Client: The target is the GSKIP domain-containing protein from Lichtheimia, possibly just one domain of it.
Target sequence: MRKCSLDEELDAATREYDYGIVPGSCTVFVRDTANNVGRLDLTLLEDVLVVIDLTDQGYMVTSCSALSNAGLALATASKAQSHLNKPFETLESLLMAISPLFCQRFQEVLLSKLLQDPNTNKNSEEDVHQWVQPS
Starting binder, the first parent sequence: MEEEELSEKEALRLAFLFYYELAKEEAQMFDEEEEDEESRERREIMKAMLRIFSKIIRKVLSS

Structure prediction before any mutation:
């Protein structure tokens, strides 16, 4: 039985979500493979610190703190509070449920990737990279 | 070949739309007070779809 999926999910979380959280803020706090439990914390763009557990039941917020008195931080912390200890199947769906700015960034980067078609070079500037075959 | 590539991008777009809908439904789920077998099967399917679409989307965003 593979226990490596926990480690891989934790490592991925530290790198894959900088577009939608405070960049570099996601760090693994606990990596307990014997009990299949991981813990990470991160700071939402709304200035809310959340602690997230990864277990067999999924991802869940176990603690949240607004880091400022801005209205958006307080509203987001309240949203996170209402989902406390609720397991989500993926980190993206958890973040979408509690962070409006994550939702915006998630949509923005996905659309950017879809519009950034690899062959949409403005004038075949892939001159030294590879020849562009006309279709 | 070129239609396969275009179809792949369309599939990614659909995966995002389905994922977004499923994520909204997941956020509205609160508990499993009383759960018959049909409801449990639906929940398990939704979870599997969330994981599948998440993998696809994460590949796109990390490339």
């Amino acid at each position: 039985m593979r226990k490596c999926s926990l480690d891989e999910e934790l490592d991925a979380a530290t790198r894959e979500y900088d577009y939608g959280i405070v960049p570099g803020s996601c760090t693994v706090f606990v990596r307990d493979t014997a009990n299949n439990v991981g813990r990470l914390d991160l700071t939402l763009l709304e200035d809310v610190l959340v602690v997230i557990d990864l277990t067999d039941q999924g991802y869940m917020v176990t603690s949240c703190s607004a880091l400022s008195n801005a209205g958006l931080a307080l509203a987001t912390a309240s949203k996170a509070q209402s989902h406390l200890n609720k397991p989500f199947e993926t980190l993206e769906s958890l973040l979408m449920a509690i962070s409006p700015l994550f939702c915006q960034r998630f949509q923005e980067v996905l659309l950017s990737k879809l519009l950034q078609d690899p062959n949409t070079n403005k004038n075949s500037e892939e001159d030294v990279h590879q020849w562009v075959q006309p279709s | 070949m070129e239609e396969e590539e275009l179809s792949e991008k369309e599939a990614l777009r659909l995966a995002f739309l389905f994922y977004y809908e499923l994520a909204k439904e997941e956020a509205q789920m609160f508990d499993e007070e009383e759960e018959d077998e049909e409801s449990r099967e639906r929940r398990e399917i939704m979870k599997a779809m969330l994981r599948i679409f998440s993998k696809i989307i994460r590949k796109v965003l990390s490339s």
Nothing here was measured in a laboratory; every structure and every change in binding is computed.

Client: The first design is Y19→F + Y20→M + Q28→A, all on the binder's helix 1. Y19 lies against the target's E92, S93, M96 and F106 and hydrogen-bonds to T90 and the backbone of S93. Y20 touches the target's M96; Q28 has no steady contact. Does the variant lose or gain affinity relative to the parent sequence?

Consultant: It is predicted to gain affinity, so it becomes the parent sequence. F19 gives up both hydrogen bonds but keeps the other contacts, while M20 reaches the target's F106 and Q107 as well as M96. Binder F30 now meets the target's K86, P87 and F88, though E26 and M29 lose backbone hydrogen bonds to K86. The extra greasy contact probably helps, but the three swaps can't be separated.

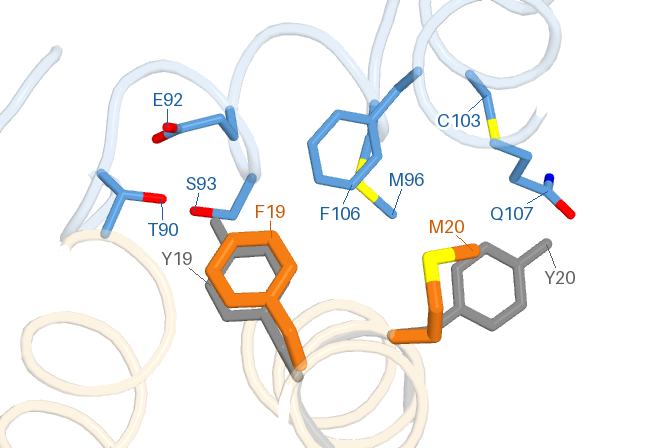
Y19→F and Y20→M near the target's T90, E92, S93, M96, C103, F106 and Q107, with old side chains gray, new ones orange and target residues blue. In every panel, a dashed line is a polar contact in that particular model; the description keeps to bonds found in a majority of the models.

Client: Next, R13→L + F16→L + S62→A. On helix 1, R13 touches the target's L114 and F16 touches F106, Q107 and L110. S62, on helix 2, touches nothing steadily. Could this weaken the interaction with the target?

Consultant: Unlikely; binding is expected to stay similar, and the parent sequence stands. L13 still meets the target's L114. L16 trades Q107 for L111, and binder L61 loses F106. Leucine probably serves this greasy surface about as well.

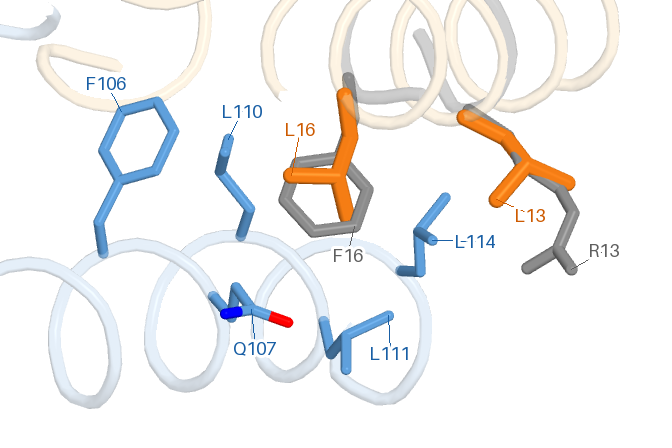
F16→L and R13→L near the target's F106, Q107, L110, L111 and L114.

Client: Does K24→A + M29→D + I57→L make this a better binder? K24 and M29, on helix 1, have no steady contact; I57, on helix 2, rests on the target's F106.

Consultant: No, a worse one by prediction, so the parent sequence stays. L57 keeps F106 and D29 only grazes the target's K86. Binder F30 loses P87 and F88, and R58 exchanges E92 for E16. Those losses may contribute, but the contacts don't single out a culprit.

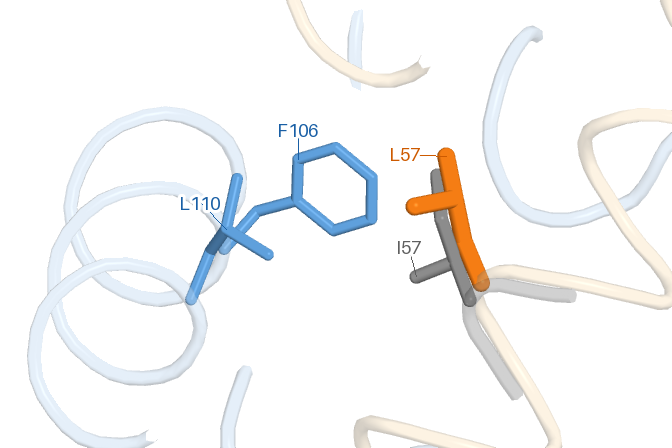
I57→L near the target's F106 and L110.

Client: True or false: K9→R + K47→P + L50→V makes the binder weaker. K9, on helix 1, grazes the target's L114, L115, D117 and P118; K47 and L50, on helix 2, both touch E89.

Consultant: True, and by a wide margin in the prediction; the parent sequence is kept. The model finds no trustworthy placement, so new contacts can't be read. Proline tends to disrupt a helix, which makes K47→P a likely contributor, though not an isolated one.

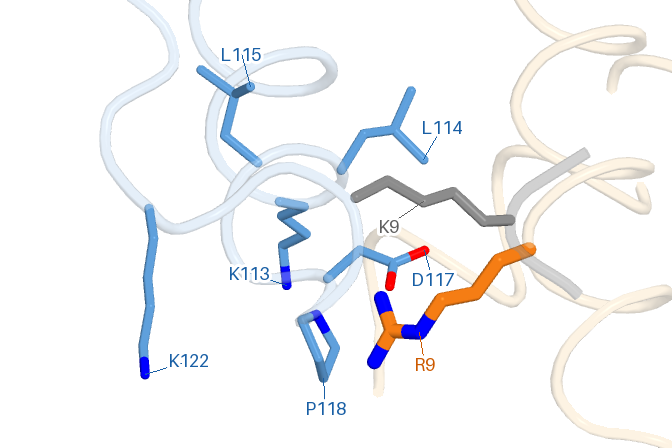
K9→R near the target's K113, L114, L115, D117, P118 and K122.

Client: Now F19→L + A23→M + R51→F. On helix 1, F19 lies against the target's E92, S93, M96 and F106, and A23 touches S93 and M96. On helix 2, R51 forms a salt bridge with E89, though the target's like-charged R2 is close. Is affinity lost or gained?

Consultant: Lost, and heavily, according to the prediction; the parent sequence remains. L19 only brushes F106, M23 adds E92 to its contacts, and F51 merely skims C4, E9, E89 and T90. Binder S54 also loses its hydrogen bond to E92, while R58 shifts its salt bridge from E9 to E92. Losing the aromatic ring at 19 and the charge at 51 probably both hurt.

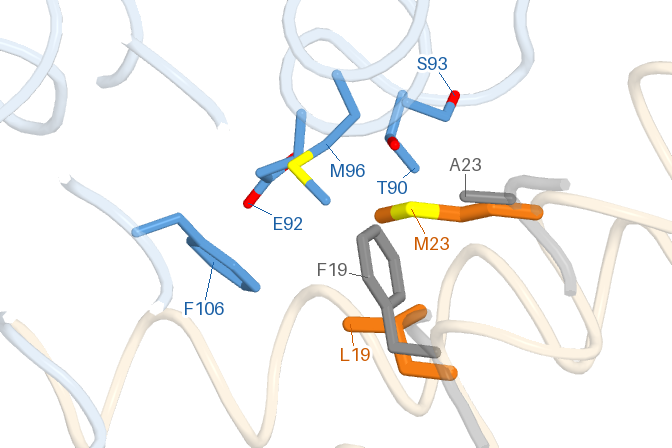
A23→M and F19→L near the target's T90, E92, S93, M96 and F106.

Client: Could L12→A + R13→L + I57→L weaken the interaction? On helix 1, L12 touches the target's L110 and L114, and R13 touches L114. On helix 2, I57 rests on F106.

Consultant: Unlikely; it is predicted to strengthen it, and this design becomes the parent sequence. A12 and L13 both meet the target's L114, while L57 moves from F106 to L110. Binder F16 gains L111 and V60 gains L114. The smaller A12 may let its neighbors settle closer, but that is an inference about three swaps made together.

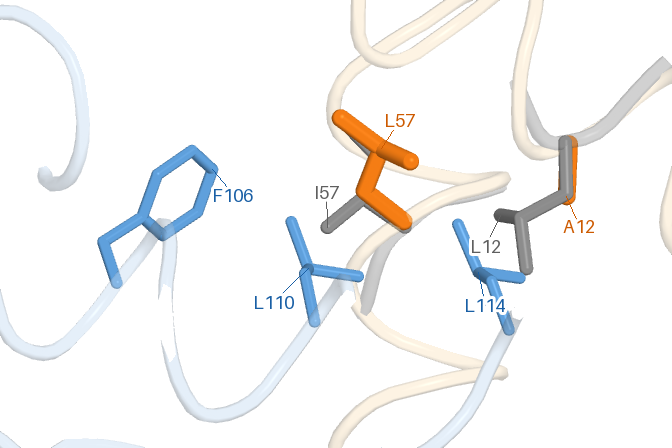
I57→L and L12→A near the target's F106, L110 and L114.

Client: Does F16→L + L17→A + E33→P make a better binder? F16 now touches the target's F106, Q107, L110 and L111. L17, also on helix 1, and E33, in the loop, have no steady contact.

Consultant: No, it's no different as far as the prediction can tell, and the parent sequence stays. L16 loses only Q107, and binder L13 picks up L115. A17 and P33 still touch nothing steadily, which fits the small effect.

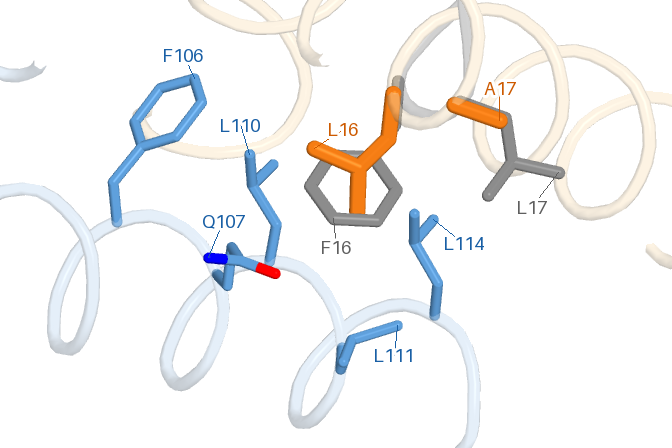
F16→L and L17→A near the target's F106, Q107, L110, L111 and L114.

Client: True or false: A23→P + F30→I + R58→N weakens the binder. On helix 1, A23 touches the target's S93 and F30 touches K86, P87 and F88. On helix 2, R58 forms salt bridges with E9 and E16 and lies against E92.

Consultant: True, with a large predicted loss; the parent sequence holds. P23 and I30 have no steady contact. N58 hydrogen-bonds to the target's E16, Y17 and E92, but without arginine's charge. Proline within helix 1 is a likely problem, though the other swaps could share the blame.

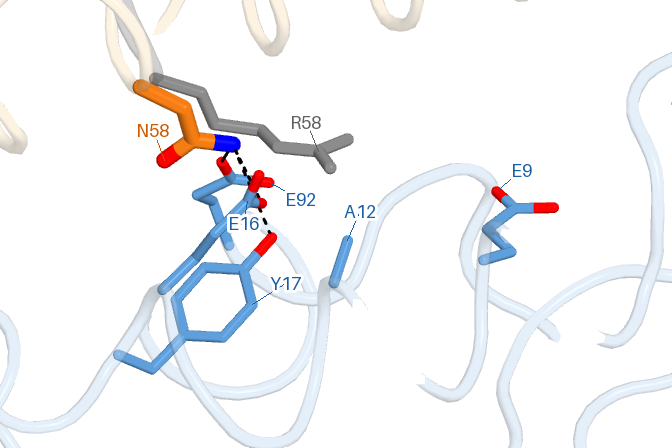
R58→N near the target's E9, A12, E16, Y17 and E92.

Client: Next is D31→E + V60→L + L61→K. D31, on helix 1, grazes the target's K86. On helix 2, V60 touches L110, K113 and L114, and L61 touches Y19, F106, V109 and L110. Is affinity gained or lost?

Consultant: A large loss is predicted, so the parent sequence stays. No reliable placement emerges, and the new contacts remain unknown. K61 would put a charge among mostly greasy target residues, a probable cause but not a proven one.

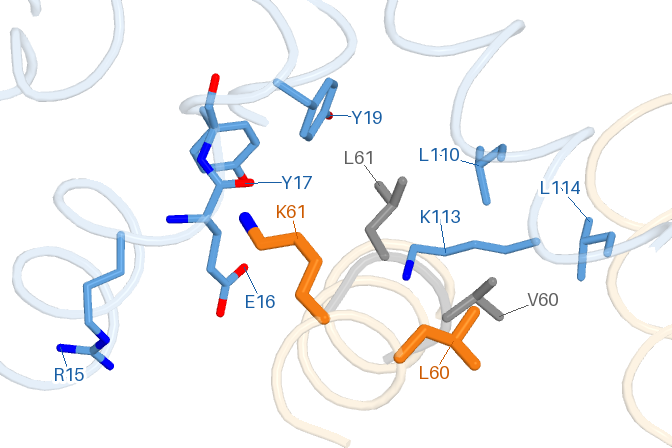
L61→K and V60→L, laid onto the earlier design's pose, near the target's R15, E16, Y17, Y19, L110, K113 and L114.

Client: Could F16→N + F30→E + K47→R weaken the interaction? On helix 1, F16 touches the target's F106, Q107, L110 and L111, and F30 touches K86, P87 and F88. K47, on helix 2, touches E89.

Consultant: Unlikely; predicted binding stays similar, and the parent sequence is unchanged. N16 hydrogen-bonds to the target's Q107 and keeps L110. E30 has no steady contact, but the backbones of binder E26, A27 and M29 now hydrogen-bond to K86. R47 still meets E89. The new hydrogen bonds may offset the lost greasy contact.

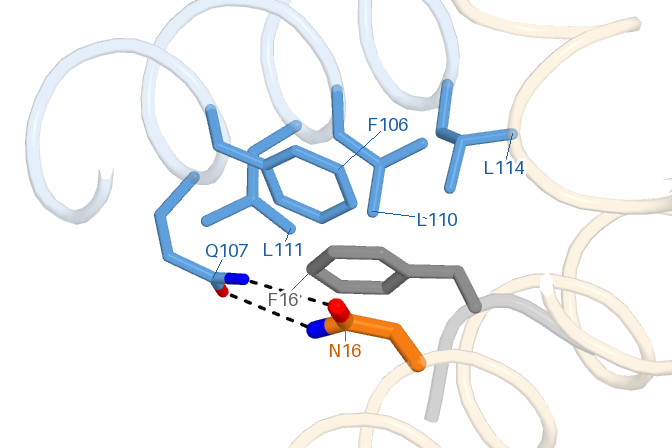
F16→N near the target's F106, Q107, L110, L111 and L114.

Client: Does F19→M + K47→R + R58→K make a better binder? F19, on helix 1, lies against the target's E92, S93, M96 and F106. On helix 2, K47 touches E89, while R58 bridges to E9 and E16 and touches E92.

Consultant: No, a much worse one by prediction; the parent sequence stands. M19 loses F106, R47 keeps E89, and K58 holds only E16. Binder M20 also loses F106 and Q107. The missing aromatic ring at 19 is a plausible cause, as are the lost contacts at 58.

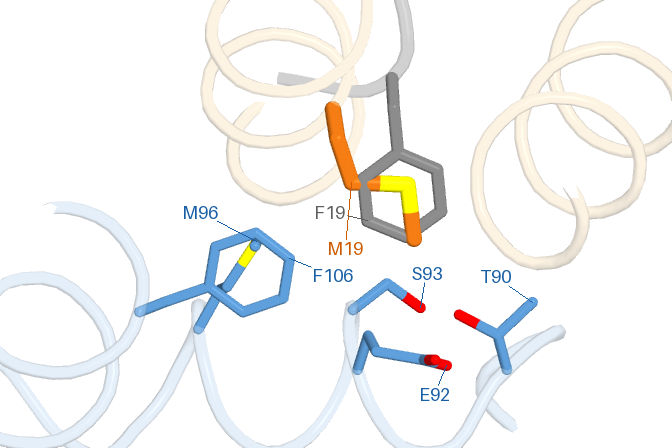
F19→M near the target's T90, E92, S93, M96 and F106.

Client: True or false: E26→L + R51→Q + S63→H weakens the binder. E26, on helix 1, touches the target's F88 and hydrogen-bonds to S93 and the backbone of E89. R51, on helix 2, forms a salt bridge with E89. S63, in the end loop, makes a backbone hydrogen bond to K113.

Consultant: True, and the predicted drop is large; the parent sequence remains. With no dependable placement, the new contacts can't be described. Q51 has no charge to pair with E89, and L26 can't make side-chain hydrogen bonds, so either could plausibly hurt.

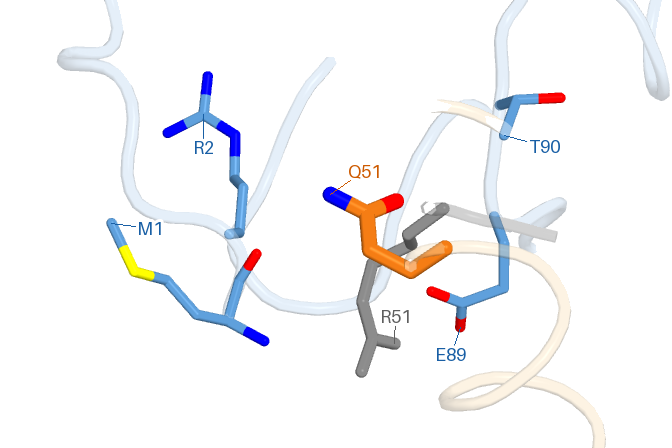
R51→Q, laid onto the earlier design's pose, near the target's M1, R2, E89 and T90.

Client: Take F16→I + E26→Q + F30→E, all on helix 1. F16 touches the target's F106, Q107, L110 and L111. E26 touches F88 and hydrogen-bonds to S93 and the backbone of E89. F30 touches K86, P87 and F88. Does affinity rise or fall?

Consultant: It falls far in the prediction, leaving the parent sequence in place. I16 meets only L110 and L114, and E30 has no steady contact. Q26 keeps every contact of E26 and adds a backbone hydrogen bond to K86. Binder K9 and L13 lose L114, and V60 loses K113. These losses fit a weaker binder but don't clearly explain so large a drop.

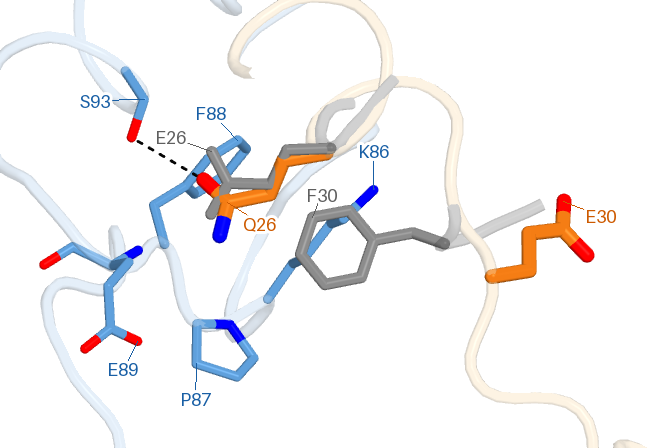
E26→Q and F30→E near the target's K86, P87, F88, E89 and S93.

Client: Could K9→Q + F16→Q + F30→I, on helix 1, weaken the interaction? K9 hydrogen-bonds to the backbones of the target's K113 and Q116 and touches L114. F16 touches F106, Q107, L110 and L111; F30 touches K86, P87 and F88.

Consultant: Yes, it likely weakens it, and the parent sequence stays. Q9 only skims L114, Q16 keeps just L110, and I30 has no steady contact. The shared loss of contact probably matters more than the backbone hydrogen bonds that E26 and M29 gain to the target's K86.

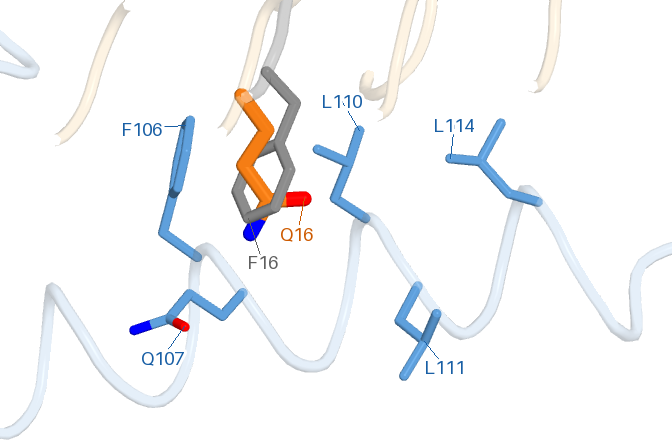
F16→Q near the target's F106, Q107, L110, L111 and L114.

Client: Does F19→Y + K47→R + R58→E make a better binder? F19, on helix 1, lies against the target's E92, S93, M96 and F106. On helix 2, K47 touches E89; R58 bridges to E9 and E16 and touches E92.

Consultant: No, a worse one is predicted, so the parent sequence is kept. Y19 regains hydrogen bonds to T90 and the backbone of S93, and R47 keeps E89. E58, however, sits near the target's E16 and E92, where like charges should repel. That is the likeliest reason, though Y19 isn't cleared.

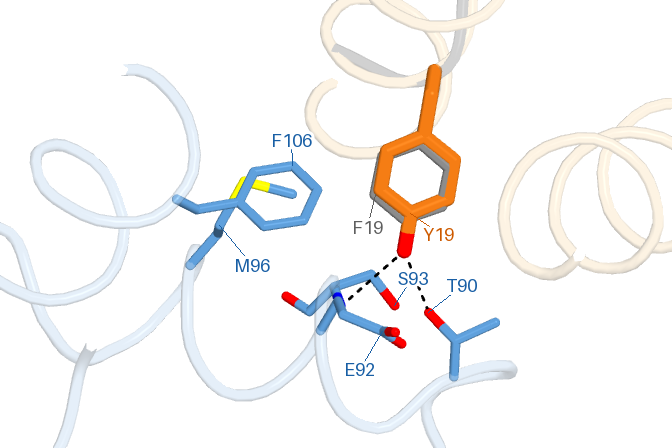
F19→Y near the target's T90, E92, S93, M96 and F106.

Client: True or false: A27→W + R51→F + R58→K weakens the binder. A27, on helix 1, grazes the target's F88 and A97. On helix 2, R51 bridges to E89, and R58 bridges to E9 and E16 and touches E92.

Consultant: True, by a large predicted margin; the parent sequence stays. W27 touches H83 and A97 and hydrogen-bonds to A97's backbone, while K58 bridges to E16 and E92. F51 only grazes E89 and T90. The lost charge pair at 51 probably costs more than W27 adds, and W27's bulk may itself do harm.

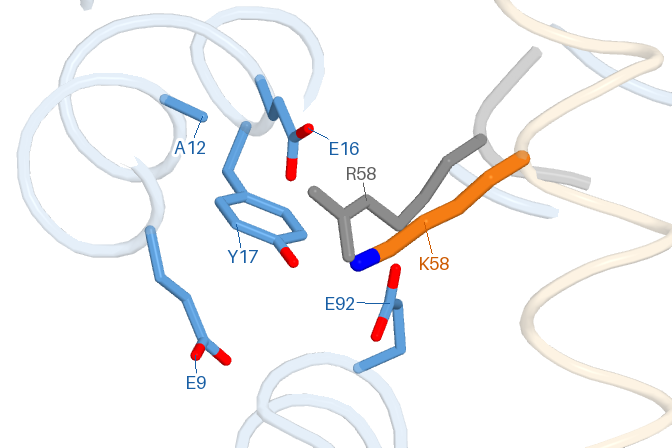
R58→K near the target's E9, A12, E16, Y17 and E92.

Client: Next, L13→W + R51→E + L57→F. L13, on helix 1, touches the target's L114. On helix 2, R51 bridges to E89 and L57 touches L110. Is affinity gained or lost?

Consultant: Lost, and by a lot in the prediction; the parent sequence holds. No convincing placement appears, so contacts can't be compared. E51 would face the target's E89 with the same charge, a likely penalty, but the two bulkier side chains may also contribute.

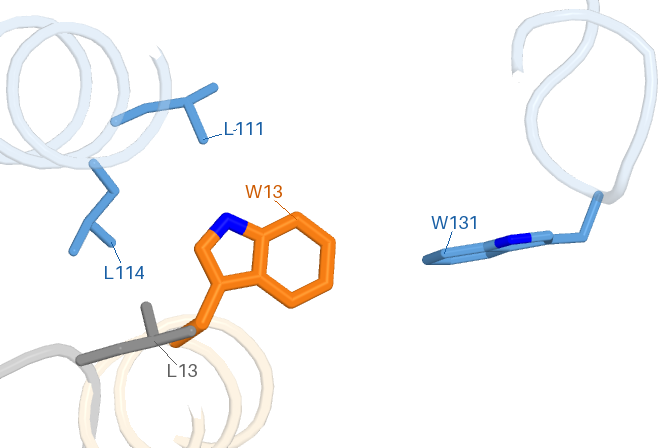
L13→W near the target's L111, L114 and W131.

Client: Could L13→F + E26→L + F30→V, on helix 1, weaken the interaction? L13 touches the target's L114. E26 touches F88 and hydrogen-bonds to S93 and the backbone of E89. F30 touches K86, P87 and F88.

Consultant: Yes, probably severely, by prediction. F13 reaches L111 and L114, but L26 only grazes K86 and V30 has no steady contact. Losing E26's hydrogen bonds is a reasonable explanation, though not an isolated one.

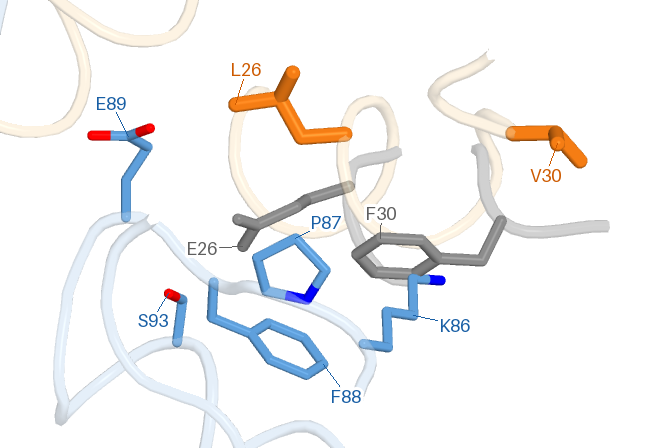
E26→L and F30→V near the target's K86, P87, F88, E89 and S93.

Client: Which design comes out best overall?

Consultant: The parent sequence set by L12→A + R13→L + I57→L, which also carries Y19→F + Y20→M + Q28→A. It is predicted to bind far better than the start.
Best sequence: MEEEELSEKEAALLAFLFFMELAKEEAAMFDEEEEDEESRERREIMKAMLRIFSKILRKVLSS

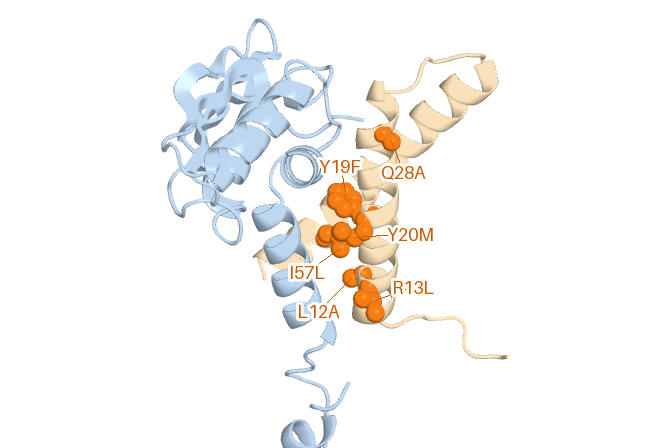
The whole final complex, with the target pale blue, the binder pale orange and the side chains that differ from the start as orange spheres.

Client: So what does this target want from a binder?

Consultant: The predictions favor two helices with a greasy center and charged edges. On helix 1, they favor phenylalanine at 19, against the target's M96 and F106; leucine, methionine and tyrosine there all came in weaker designs, always with other swaps. M20, A12 and L13 suit the greasy surface around F106, L110 and L114, while tryptophan or phenylalanine at 13 appeared only in much weaker designs. Position 16 is more forgiving: leucine and asparagine held level, but isoleucine and glutamine came with losses.

At the edges, keep R51 for the target's E89 and R58 for E9 and E16. Every replacement tried at either position came in a weaker design, and glutamate there places like charges together. Keep E26 and K9 for their hydrogen bonds; K47 can become arginine, but proline is a risk. On helix 2, keep L61 and V60 greasy. L57 is less certain, since it appeared in both a weaker and a stronger design. F30 makes contacts, yet losing them was tolerated once.

Avoid proline within the helices, charge in the greasy center, and extra bulk added merely to gain contact. Because the swaps came in groups, these are leanings to test one at a time, not settled rules.